# Nanobody substitutions against a Bakolyvirus DUF1508 protein

The target, a DUF1508 domain-containing protein from Bakolyvirus: MLAIVSRLWFYCNALAFLLNFNIMSIKHQLEGSMRESNIKHEAGRFWVCDDGEKYLVMAAGITHSVSESAYTRDADGLSTAIARTDWLAKRESEGVKLKI

The starting binder, a nanobody: QVKLQESGGGLVQPGGSLRLSCASSVPISSIDEMGWYRQAPGKQRELVAGIDSGGGTFYADSVKGRFTISRDDAKNTVFLQMNSLTTEDTAVYYCNALVLSSYIKEPYWGQGTQVTVSS

Backbone model:
Amino acid sequence: MLAIVSRLWFYCNALAFLLNFNIMSIKHQLEGSMRESNIKHEAGRFWVCDDGEKYLVMAAGITHSVSESAYTRDADGLSTAIARTDWLAKRESEGVKLKI
Amino acid sequence: QVKLQESGGGLVQPGGSLRLSCASSVPISSIDEMGWYRQAPGKQRELVAGIDSGGGTFYADSVKGRFTISRDDAKNTVFLQMNSLTTEDTAVYYCNALVLSSYIKEPYWGQGTQVTVSS
Repeated sequence: MLAIVSRLWFYCNALAFLLNFNIMSIKHQLEGSMRESNIKHEAGRFWVCDDGEKYLVMAAGITHSVSESAYTRDADGLSTAIARTDWLAKRESEGVKLKI
Repeated sequence: QVKLQESGGGLVQPGGSLRLSCASSVPISSIDEMGWYRQAPGKQRELVAGIDSGGGTFYADSVKGRFTISRDDAKNTVFLQMNSLTTEDTAVYYCNALVLSSYIKEPYWGQGTQVTVSS
């Protein structure tokens, strides 16, 4: 039912759920599983997810995560998504209000 | 379809300066973020500088203090002023625009302009 329809979406959003709970042991176990699934990079409340068609830059919210931007599924797209993720985290750490 | 055209690349000696321009086929006031990436031979594409619609700017640490990104909405153009250039700045420089498409931002790229710093 919902799990089948949202399978890739759950992979891309699982890190946001863990960060909201702030539990180190659960975070460690789930991070290992996510590396086997599709998480390619993380910084701050942002991460890069491979959904099978694109590299997505994801942003964690309080209640849910959103897809911020999408990039081609090749080496250039991956490096761009990683750079975007690091940039968003840096801007936020400097106090910039982001439009996500 | 957003089209981006870079200009201003070329050959320059170390310590020199160049100014890159990126002209947009659509009003840049309608574009969420624009910026510059570069790719040197055998390396991955890396962010150089970016500017958002509110004029907020950001820079890679390797260019901070030497490069300045700016925008001119009336000319539909984003600029990258590059000062104190070194051989490590040699790369193809690509203009990038992030445009909101439905619910997610998607990138558009120019063709690139070559910057070569050598004595």

The site combined a helical face of the target, from D76 to E94, with strand residues S67 to Y71 and the loop lysines K54 and K99. The nanobody's framework and CDR2 lay against the helical face, and CDR3 ran along the strand. Numbering is sequential along each chain rather than by antibody convention. All structures and binding effects here were computed, not measured.

## CDR3 along the strand

The first mutant changed the starting binder from F to Y at position 58, K to R at 105 and P to Y at 107. F58 had rested on target W87 and R91, and P107 on Y71. K105 had paired its backbone with target E68 and A70 and formed a salt bridge with E68. Predicted binding dropped sharply. No reliable pose emerged, so contacts could not explain the loss.

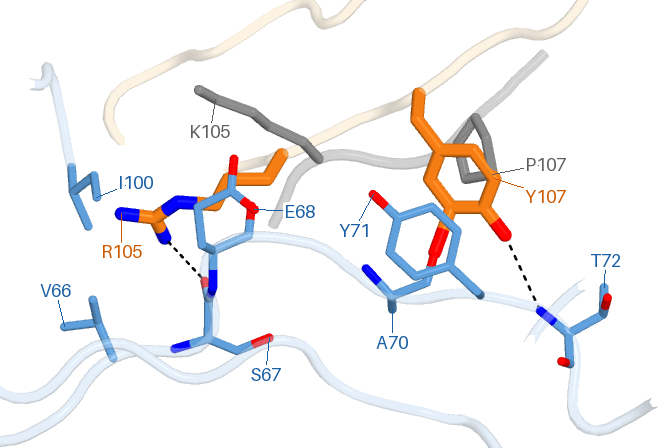
K to R at 105 and P to Y at 107 near target E68, A70 and Y71, with old side chains gray, new ones orange and target residues blue. The close-ups each come from a single predicted structure, whose polar contacts are dashed; the discussion ignores those that don't recur across predictions.

Next came L to Y at position 98 and I to F at 104. L98 had packed against target Y71 and R84, and I104 against S67, S69 and A70. The pair was predicted to weaken binding greatly. Both rings kept those partners, and Y98 added target S69 and a hydrogen bond to Y71, but binder K105 lost its packing on S69. The extra bulk may have crowded the strand.

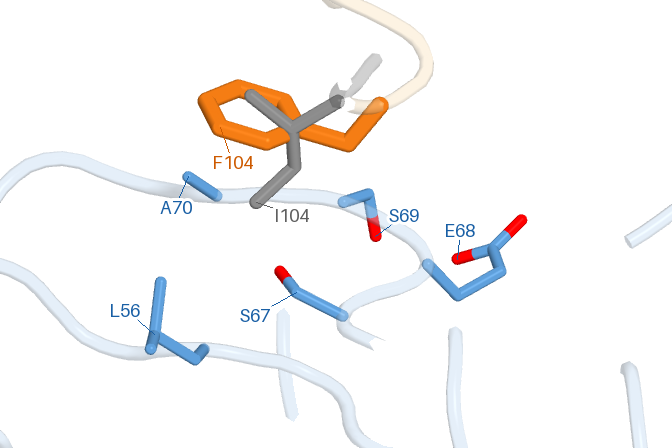
I to F at 104 beside target S67, S69 and A70.

The same residues were then changed differently, L to W at position 98 and I to E at 104. In this model, the binder appeared much worse at binding and had no dependable pose. A bulky indole or an acid near target E68 could have been responsible.

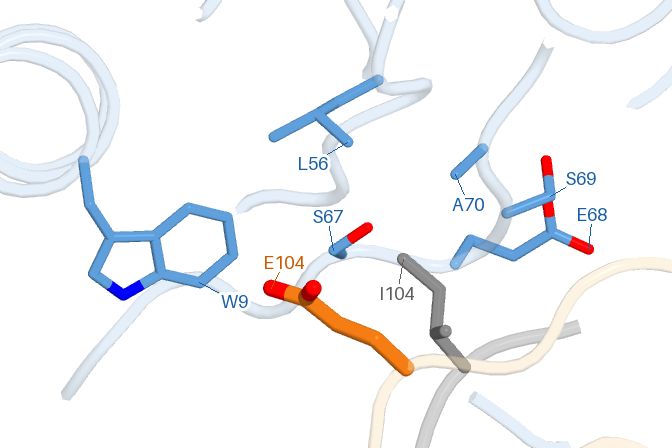
I to E at 104 beside target S67 to A70.

K to R at position 105 was then made alone, replacing the lysine that reached target E68 and the K99 backbone. Predicted binding stayed about level, and the starting design remained the current lead. Arginine preserved the backbone pairing, the salt bridge and the hydrogen bond to K99, suggesting that either long cation suited this spot.

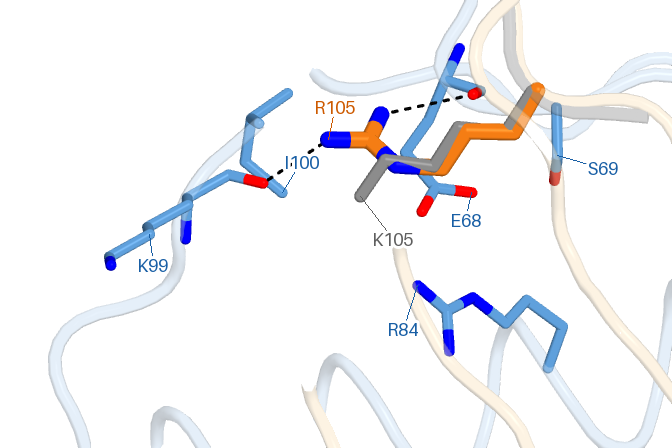
K to R at 105 among target E68, S69, R84 and K99.

## CDR2 and CDR3 across the helix and strand

F to G at position 58 removed the ring lying on target W87 and R91. This substitution strengthened predicted binding, and the mutant became the current lead. Glycine hardly contacted either residue, but the backbones of binder T57 and Y59 gained hydrogen bonds to target R91 and K90, respectively, and binder K64 formed a salt bridge with E94. Losing the ring probably let the CDR2 backbone settle against the helix.

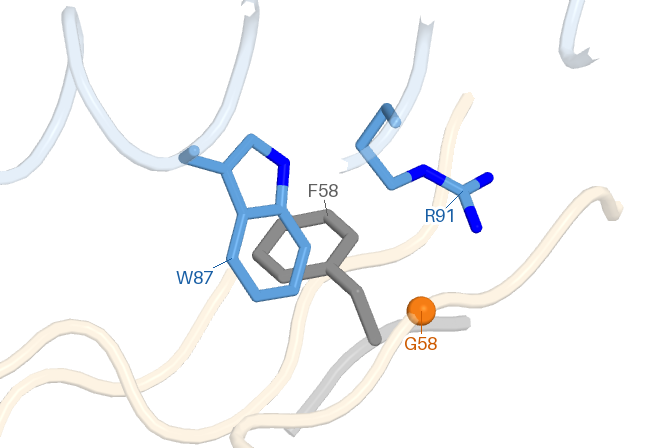
F to G at 58 opposite target W87 and R91.

The next mutant combined G to A at position 56, G to S at 58 and L to F at 98. Both glycines had grazed target R91, while L98 lay on Y71 and R84. The modelled binder came out far worse at binding. S58 packed on target W87 and hydrogen-bonded to R91, and F98 reached S69, but binder K105 lost its S69 contact and its backbone bond to A70. Disturbed strand pairing may have outweighed the additions.

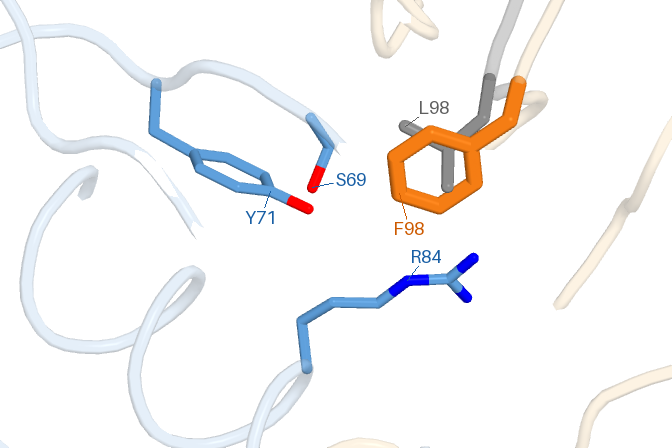
L to F at 98 beside target S69, Y71 and R84.

G to D at position 54, Y to G at 103 and I to T at 104 came together. G54 had lacked a steady partner, Y103 had brushed target S67, and I104 had packed along the strand. Predicted binding rose, making this the current lead. D54 formed a salt bridge with target K99, and T104 hydrogen-bonded to S67 while still packing on S69; G103 remained peripheral. Both polar matches were plausible contributors, though no substitution was isolated.

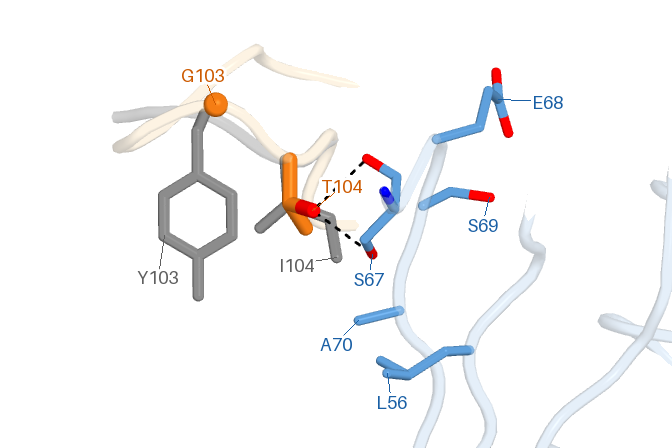
I to T at 104 and Y to G at 103 along target S67 to A70.

G to F at position 58 restored the ring where glycine had only skimmed target W87 and R91. The reversion was predicted to weaken binding. Phenylalanine packed on both again, but the backbone bonds from binder T57 to target R91 and binder R45 to target S79 disappeared. This supported the idea that the ring held the partners apart.

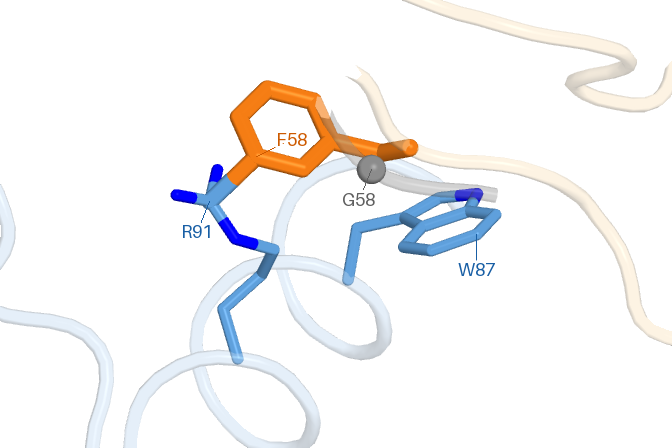
G to F at 58 against target W87 and R91.

G to K at position 50 and G to P at 103 replaced glycines in faint contact with target W87 and S67, respectively. In this model, the pair left the binder worse at binding. K50 packed on target W87 and bonded to the A83 backbone, while P103 found no steady partner. The pose shifted, perhaps to accommodate the lysine, and binder R45 lost its salt bridge with target D76.

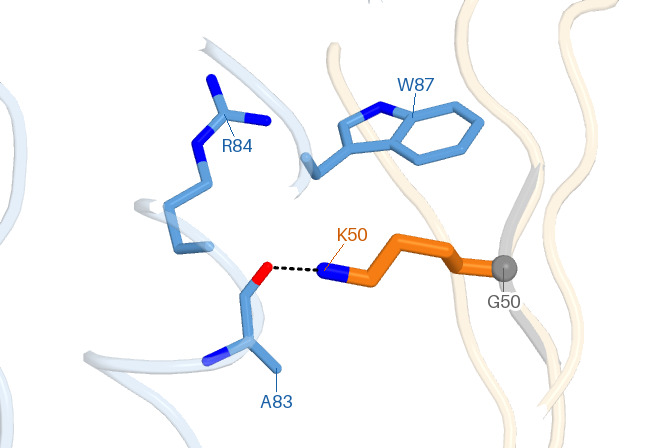
G to K at 50 near target A83, R84 and W87, with the old binder laid onto the new pose.

## Charges around target E68, R84 and K99

E to Q at position 33 neutralized a CDR1 acid that formed a salt bridge with target R84 but also sat near E68. Computed binding dropped. Glutamine kept a hydrogen bond to R84, so the charge pairing was apparently worth more than relief from the neighbouring acid.

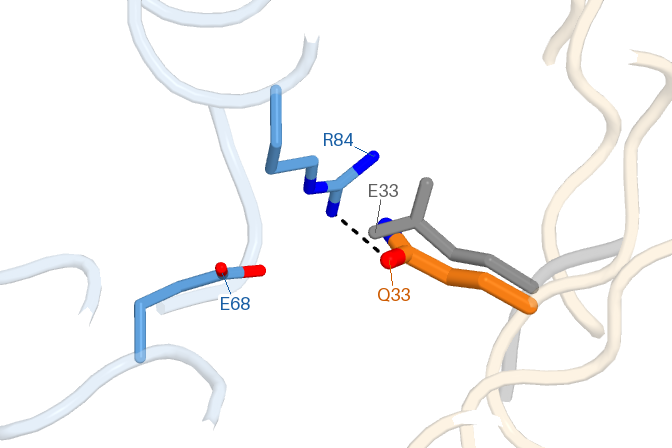
E to Q at 33 near target E68 and R84.

S to D at position 53 accompanied S to G at 102. S53 had lightly touched target K99, and S102 had no consistent contact. Together they left predicted binding essentially unchanged, and neither was kept. D53 formed a salt bridge with K99, perhaps adding little because binder D54 already served that lysine, while G102 stayed unengaged.

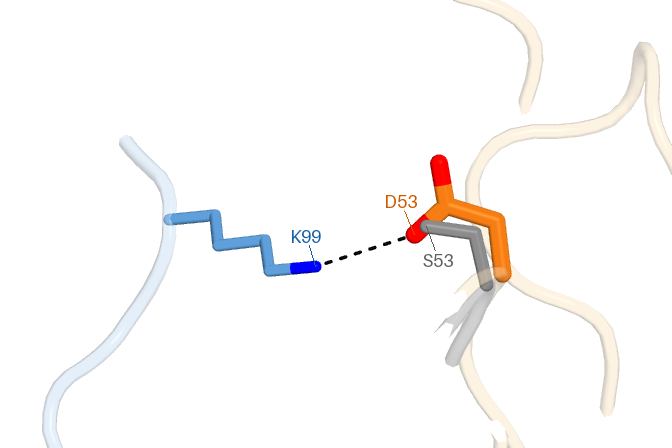
S to D at 53 beside target K99.

K to T at position 105 shortened the residue engaging target E68, S69, A70 and K99. The modelled binder appeared far worse at binding. Threonine held only a hydrogen bond to the E68 backbone, losing the salt bridge and the pairing with A70. Since arginine had been tolerated, reach and positive charge probably mattered here.

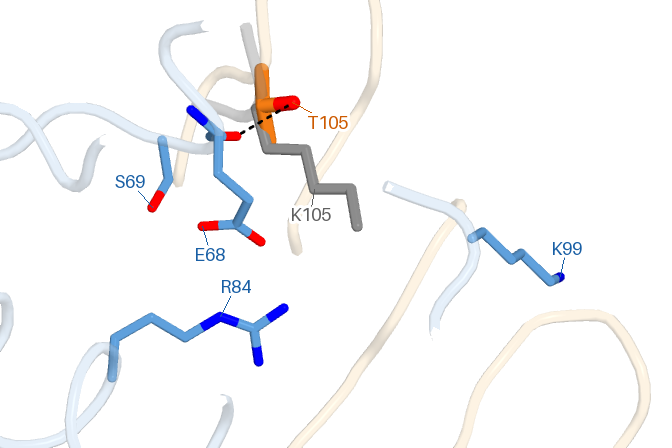
K to T at 105 among target E68, S69, R84 and K99.

## The loops beside target R91 and S67 to Y71

T to P at position 57 came with E to Y at 106. T57 had bonded through its backbone to target R91, and E106 had formed a salt bridge with K54. Predicted binding rose, and this mutant became the current lead. Proline retained the backbone bond and may have stiffened CDR2, while tyrosine traded the salt bridge for packing on target A70. Their shares of the gain were unresolved.

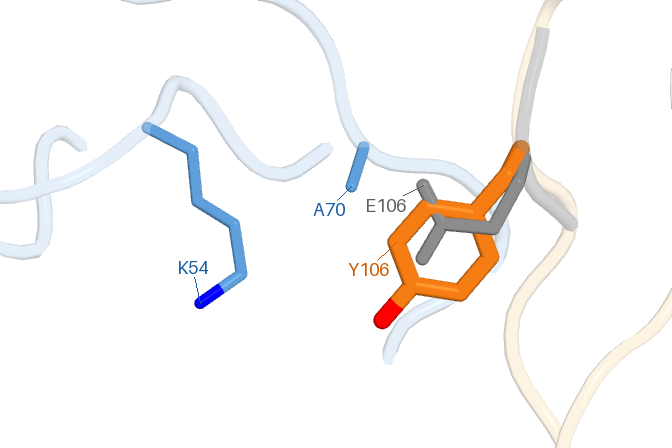
E to Y at 106 near target K54 and A70.

G to S at position 103 and T to N at 104 altered a glycine that grazed target S67 and a threonine that hydrogen-bonded to it. The pair weakened predicted binding. S103 remained marginal, while N104 kept a bond to S67 but moved its backbone-directed bond from target S67 to S69. These similar contacts did not clearly explain the decline.

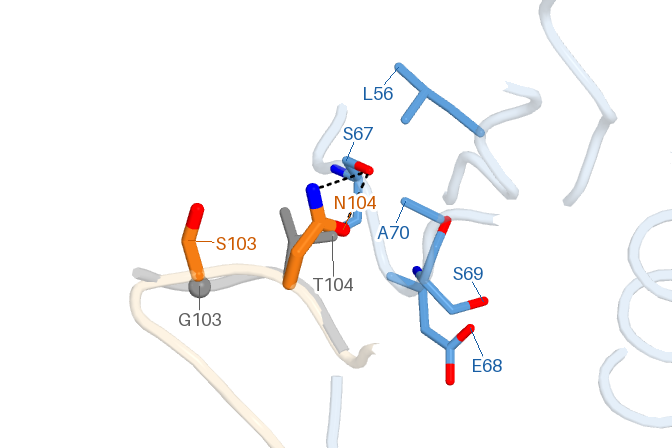
T to N at 104 and G to S at 103 along target S67 to A70.

Y to G at position 106 removed the ring covering target A70. In this model, the binder became much worse at binding. Glycine made no lasting contact, so lost packing, and perhaps a looser CDR3, likely accounted for the drop.

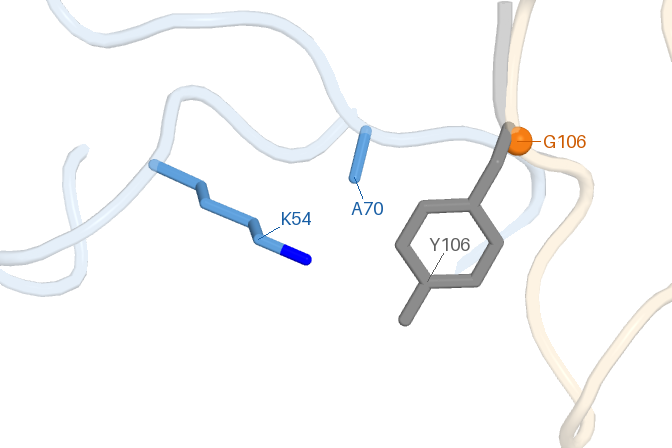
Y to G at 106 near target K54 and A70.

L to F at position 98 was tried alone, where leucine now only lightly touched target Y71 and R84. Computed binding fell, and the current lead stood. Phenylalanine packed on both, so the contacts gave no clear cause, although every mutant with an aromatic here had fared worse.

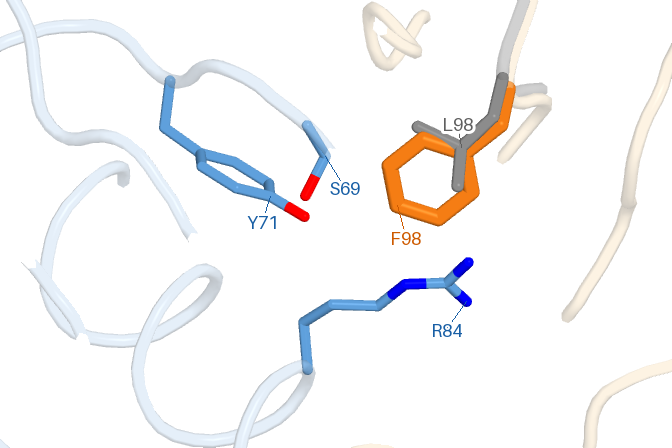
L to F at 98 beside target S69, Y71 and R84.

## The whole interface

The best design carried D54, P57, G58, G103, T104 and Y106. It had a confidently modelled interface and was predicted to bind far better than the starting nanobody.

Its sequence: QVKLQESGGGLVQPGGSLRLSCASSVPISSIDEMGWYRQAPGKQRELVAGIDSDGGPGYADSVKGRFTISRDDAKNTVFLQMNSLTTEDTAVYYCNALVLSSGTKYPYWGQGTQVTVSS

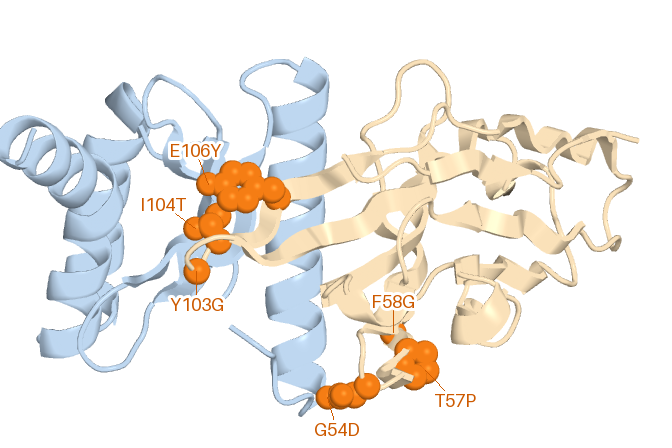
The final complex, with the target pale blue, the binder pale orange and side chains that differ from the start as orange spheres.

## What this target wants

Along the target's strand, the predictions favored a long cation at binder position 105, pairing with E68 and A70, and a tyrosine at 106 to cover A70. On the helical face, they favored glycine at 58, with the neighbouring backbone bonding to target K90 and R91, and an acid at 33 for R84. Binder D54, P57, G103 and T104 were also favored, though only in combinations. Binder Y37, R45, L47 and W109 supported the interface at target D76, T80 and W87 but were never varied.

The predictions argued against aromatics at binder positions 58 and 98, a short side chain at 105, glycine at 106 and, less certainly, bulk at 50. Extra side-chain packing often came with weaker predicted binding when it cost backbone hydrogen bonds.